Mutations in a minibinder against a DUF6597 domain-containing transcriptional factor

The target was a DUF6597 domain-containing transcriptional factor from Spirosomataceae, possibly a single domain of that protein.

Target sequence: MVFEHILPSPYLKPFVKRYLLLHFKVGQSEASFMKPYPPCPEQCLTFNPRTTLTSVNQHTDEIVNRTACYLSGQQVSRLNLHITNDYMMLKVVFHPGAMYRIFGVPLALITDQYVDAQSVIGNEIKTVNEQMANAVSYQQIINIAEAYL

Starting binder sequence: MTEYEKQKQELRDYMKENGFDVSDDLDFDDQDAVVEVLEGLNDIAQMKALFMYEALYSMRMAMQ

All structures and outcomes here were computed, and none was tested experimentally.

The first variant, Q31E/E36K/L41S, was predicted to bind better than the starting design and became the reference. On the binder's second helix, Q31 had only grazed target F3 and H5, whereas E31 packed against H5 and hydrogen-bonded to it. Positions 36 and 41 made no lasting contact before or after, and binder E3 and E10 lost their salt bridges to target R78. The histidine bond was a plausible source of the gain, though its effect was not isolated.

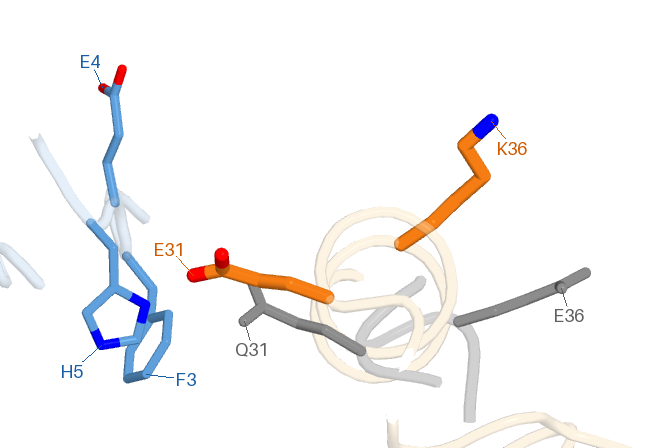
Q31E and E36K with target F3, E4 and H5, showing old side chains in gray, new ones in orange and target residues in blue. These views use one predicted model apiece and draw its polar contacts as dashes; only those that persist from model to model count as bonds in the text.

S58I, on the third helix, left predicted affinity about the same, and the reference stood. Serine had touched target C40 and hydrogen-bonded to E42, while isoleucine packed against target P38 and E42. The added packing may have offset the lost bond.

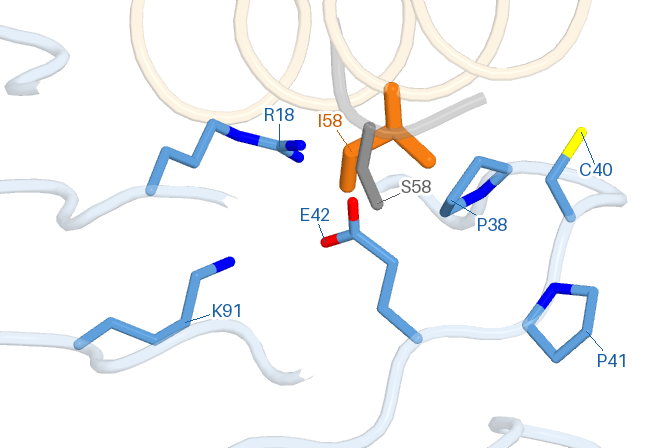
S58I with target P38, C40, P41 and E42.

With E54L, predicted affinity decreased sharply. From the third helix, E54 had lain against target F3 and L20 and formed a salt bridge with K91. Leucine could not pair with that lysine, and the binder could no longer be placed reliably, suggesting that the charge helped anchor it.

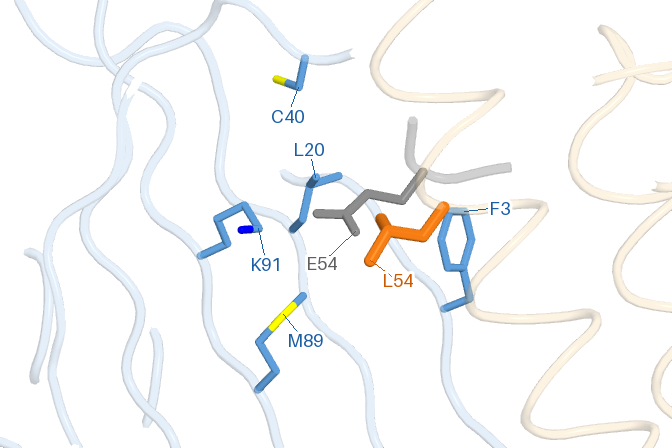
E54L with target F3, L20 and K91.

E31P/Y57F was computed to be strongly unfavorable. Proline touched target F3 but gave up the hydrogen bond to H5. On the third helix, phenylalanine kept the tyrosine's contact with target H5 but not with R18. Either loss of a polar group could have been responsible, as could proline's tendency to disturb helices.

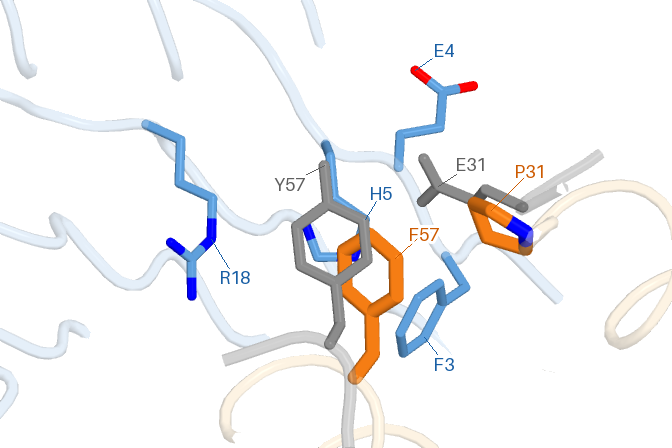
Y57F and E31P with target F3, H5 and R18.

E31L/L50V/Y53E was predicted to bind worse. Leucine still lay against target H5 but could not hydrogen-bond to it. On the third helix, V50 kept the contacts with target M1, F3 and F24 and added L22, while E53 replaced an aromatic ring against target F3 with an acid. The lost bond and the poorer match to F3 were both possible causes.

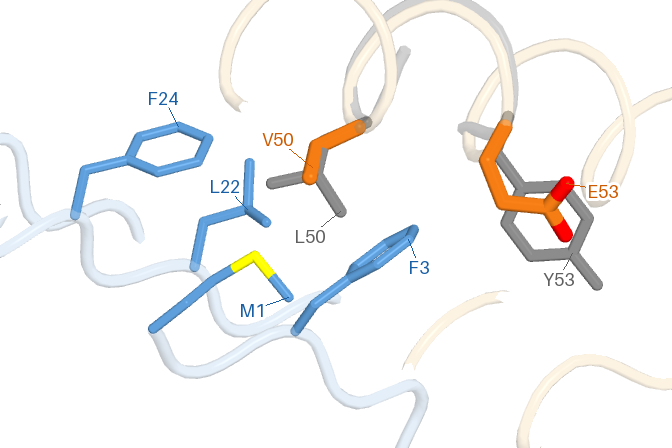
L50V and Y53E with target M1, F3, L22 and F24.

M59A made no appreciable difference to predicted affinity and was not kept. Near the end of the third helix, methionine had rested on target P38, while alanine only brushed P41. The long side chain appeared to contribute little.

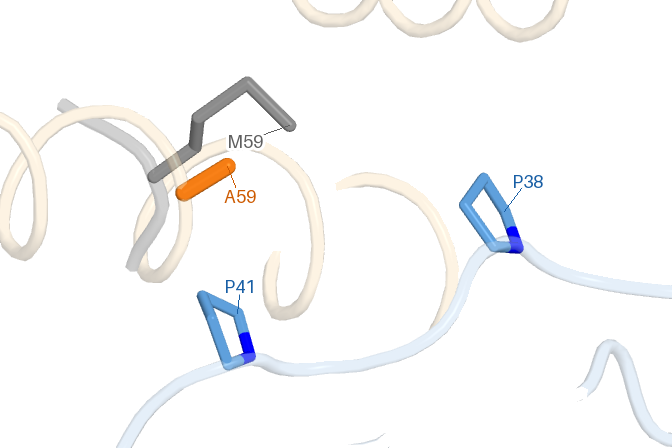
M59A with target P38 and P41.

For Q46V/S58I, predicted affinity increased, and this variant became the reference. Early in the third helix, Q46 had touched target M1, whereas V46 packed against F24, a suitable partner for a nonpolar side chain. I58 again traded the hydrogen bond to target E42 for packing on P38 and E42. Since S58I alone had been neutral, the gain probably came from valine or from the combination.

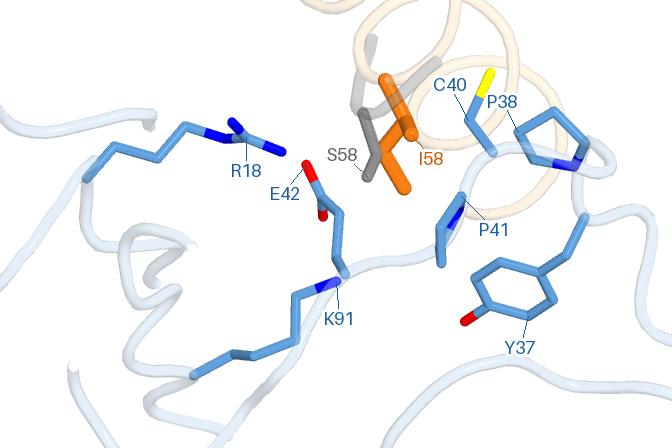
S58I with target P38, C40, P41 and E42.

F51V was computed to be unfavorable. In the middle of the third helix, the phenylalanine ring had reached target F33, P36, L81 and I83. Valine touched only F33 and K35, and was probably too short to fill this hydrophobic site.

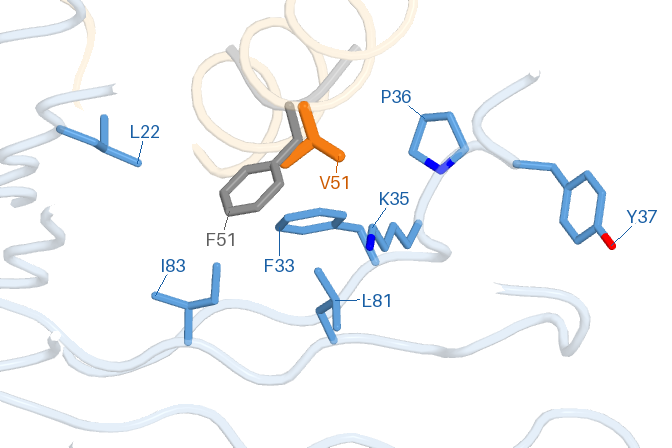
F51V with target F33, K35, P36, L81 and I83.

F51M/Y57S was predicted to bind much worse. Methionine contacted target I83 and Y87 but left F33, P36 and L81, while serine touched target F3 in place of H5 and R18. The binder shifted on the target, possibly because both rings had helped to seat it.

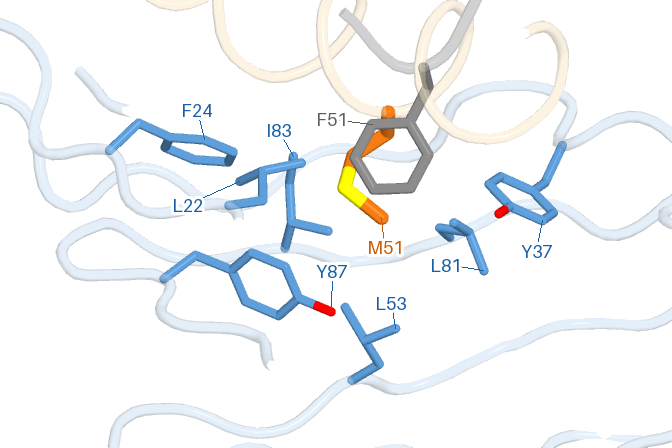
F51M with target L81, I83 and Y87.

E31Y brought a large decrease in predicted affinity. Like glutamate, tyrosine packed against target F3 and H5, and it hydrogen-bonded to the backbone of F3, E4 and H5. However, the acid and its bond to the histidine side chain were gone, as was packing by binder M47 on target F33 and binder A55 on target P38. The new backbone bonds apparently did not compensate.

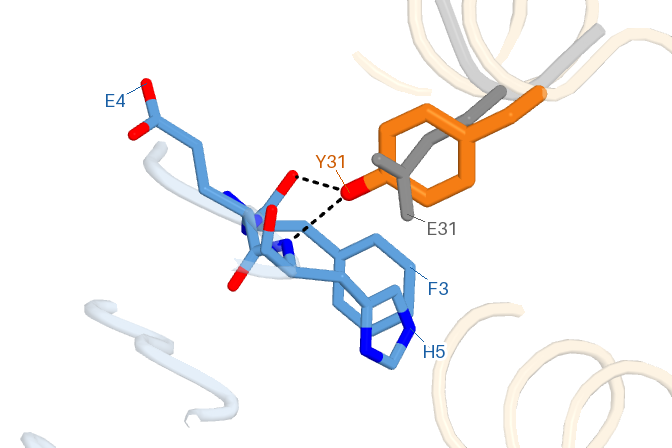
E31Y with target F3, E4 and H5.

F51L was computed to be highly unfavorable. No dependable binding arrangement emerged once leucine replaced the ring against target F33, P36, L81 and I83. Together with the valine result, this suggested that hydrophobicity alone was not enough here, though the contacts did not explain why leucine fared worse than valine.

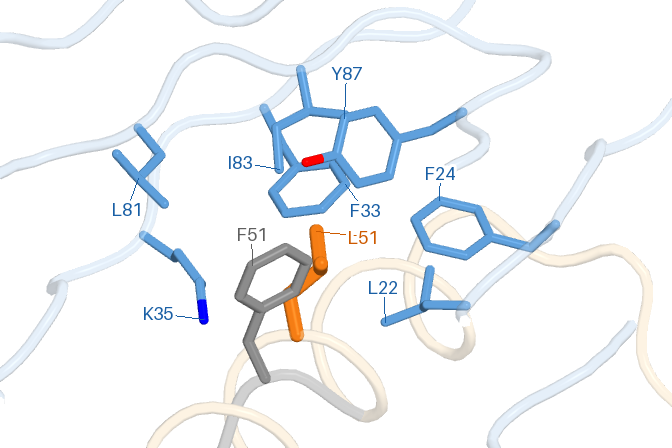
F51L with target F33, L81 and I83.

K48Q was predicted to bind better and became the reference. On the third helix, lysine had packed against target F33. Glutamine kept that contact, added M34 and hydrogen-bonded to the M34 backbone, a partner well suited to a neutral amide. Binder E31 also gained a bond to the target H5 backbone, and binder V35 and N42 reached target M1 and G27, respectively. These gains seemingly outweighed some lost packing, including that of binder F51 on target I83.

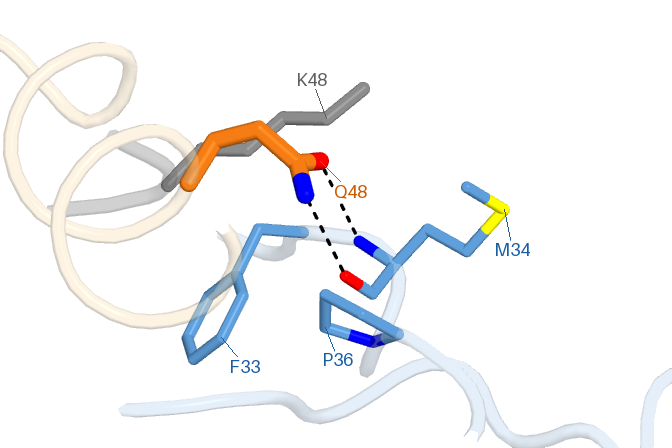
K48Q with target F33, M34 and P36.

With Y53F/E54G/A55G, predicted affinity decreased greatly, and the binder's placement became uncertain. Y53 had packed on target F3, and A55 had been only marginally in contact. E54 had by then been hydrogen-bonding to target H5 and forming salt bridges with R18 and K91. Losing the acid was a likely cause, given E54L, but adjacent glycines could also have loosened the helix.

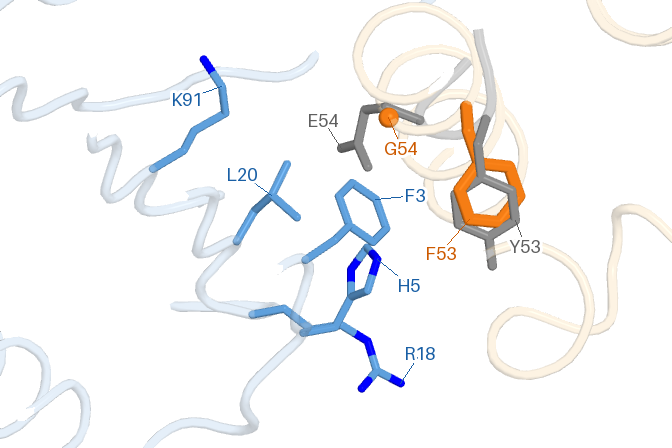
E54G and Y53F with target F3, H5, R18, L20 and K91.

S41M, in the loop before the third helix, was computed to be unfavorable. Both side chains only skimmed target F24, so the direct contacts offered no explanation. Nearby, binder N42, I44 and M47 lost packing on target G27, I83 and L22, respectively, hinting that the loop had been disturbed.

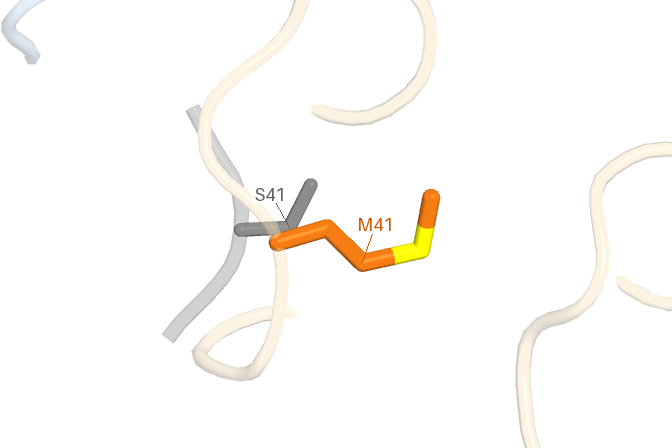
S41M, with no target residue close enough to be drawn.

M59F left predicted binding essentially unchanged and was not adopted. Phenylalanine rested on target P39 just as methionine had. As with alanine, side-chain size seemed to matter little here.

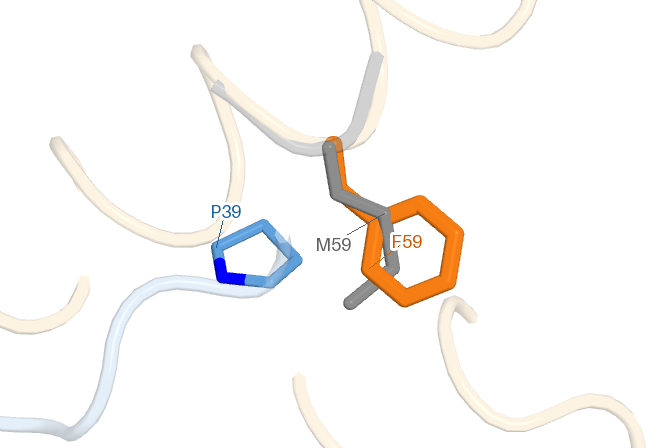
M59F with target P39.

L38I/N42F/M59I was predicted to bind far worse. On the second helix, position 38 lost a faint contact with target M1, while I59 spread from target P39 to P38 and C40. In the binder loop, N42 had packed on target G27 and shared a backbone-to-backbone hydrogen bond with it, but F42 only grazed V26. Asparagine may have supported the loop shape needed for that bond, although the mutations were not tested separately.

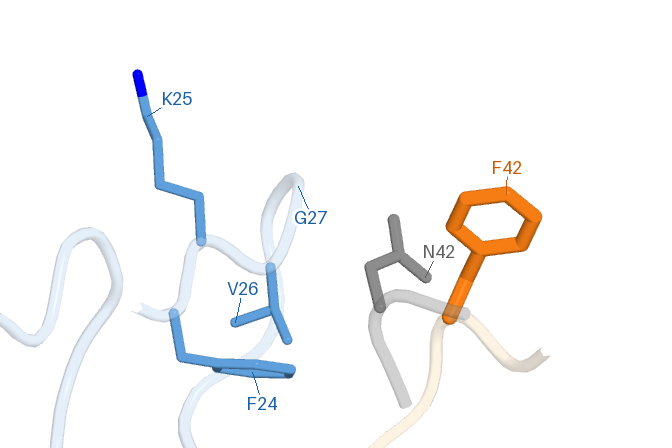
N42F with target F24, K25, V26 and G27.

A55V/Y57K was computed to be very unfavorable, with no trustworthy position found for the binder. A55 had sat loosely near target P36 and P39, and Y57 had packed against target H5 and R18. Lysine may have been repelled by the arginine, or the branched valine may have fitted poorly.

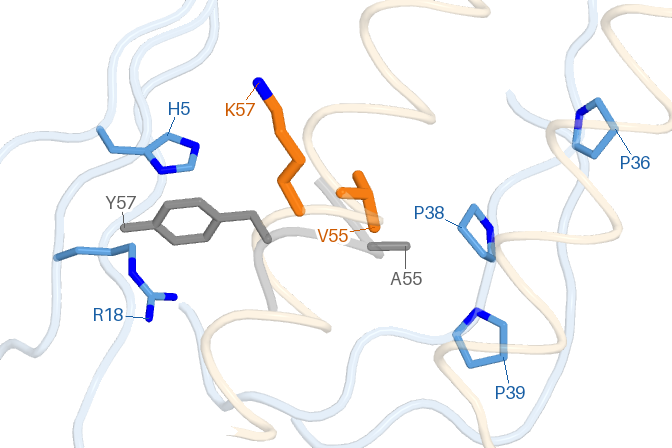
Y57K and A55V with target H5, R18, P36 and P39.

For D43W/Y57T, predicted affinity decreased substantially. In the binder loop, aspartate had scarcely reached target F24, whereas tryptophan packed against F24, V26, A31 and F33. Threonine touched target F3 and hydrogen-bonded to H5 but lost R18. The binder shifted, and its E31 and N42 lost their bonds to the target backbone, so the new contacts may have come at the expense of more useful ones.

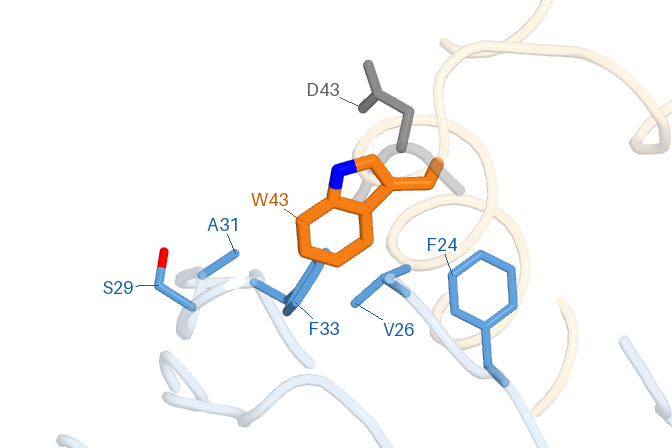
D43W with target F24, V26, A31 and F33.

The best design overall was the reference established by K48Q, carrying Q31E/E36K/L41S/Q46V/K48Q/S58I. It was predicted to bind far better than the starting design, and its interface was modelled with confidence.

Final binder sequence: MTEYEKQKQELRDYMKENGFDVSDDLDFDDEDAVVKVLEGSNDIAVMQALFMYEALYIMRMAMQ

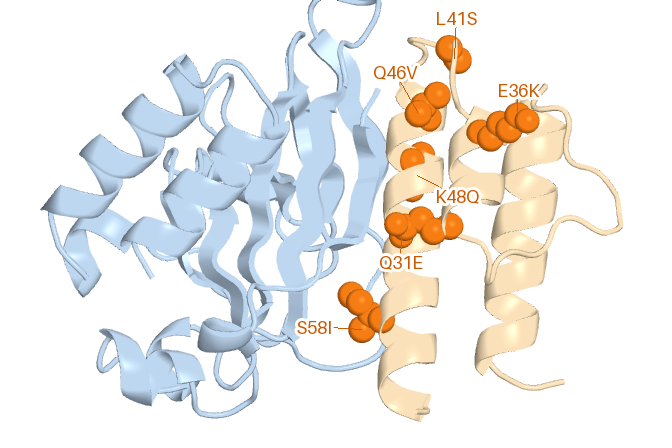
The final complex, with the target in pale blue, the binder in pale orange and side chains that differ from the start as orange spheres.

The predictions favored a binder whose third helix laid nonpolar side chains across the target's strands. Binder I44, V46 and M47 together covered target L22, F24, F33 and I83, while binder L50 and Y53 met target F3. Position 51 preferred phenylalanine against target F33, P36 and L81, and aliphatic replacements were unfavorable.

The favored polar contacts were specific: glutamate at binder position 54 for target R18 and K91, glutamate at 31 for target H5, and glutamine at 48 for the target M34 backbone. Tyrosine at 57, against target H5 and R18, also looked worth keeping, although it was only ever replaced alongside other mutations. Position 58 accepted serine or isoleucine, and 59 accepted small or large nonpolar residues. The predictions argued against removing either glutamate or the ring at 51 and, more tentatively, against bulky hydrophobic residues at binder loop positions 41 to 43, even where these added contacts.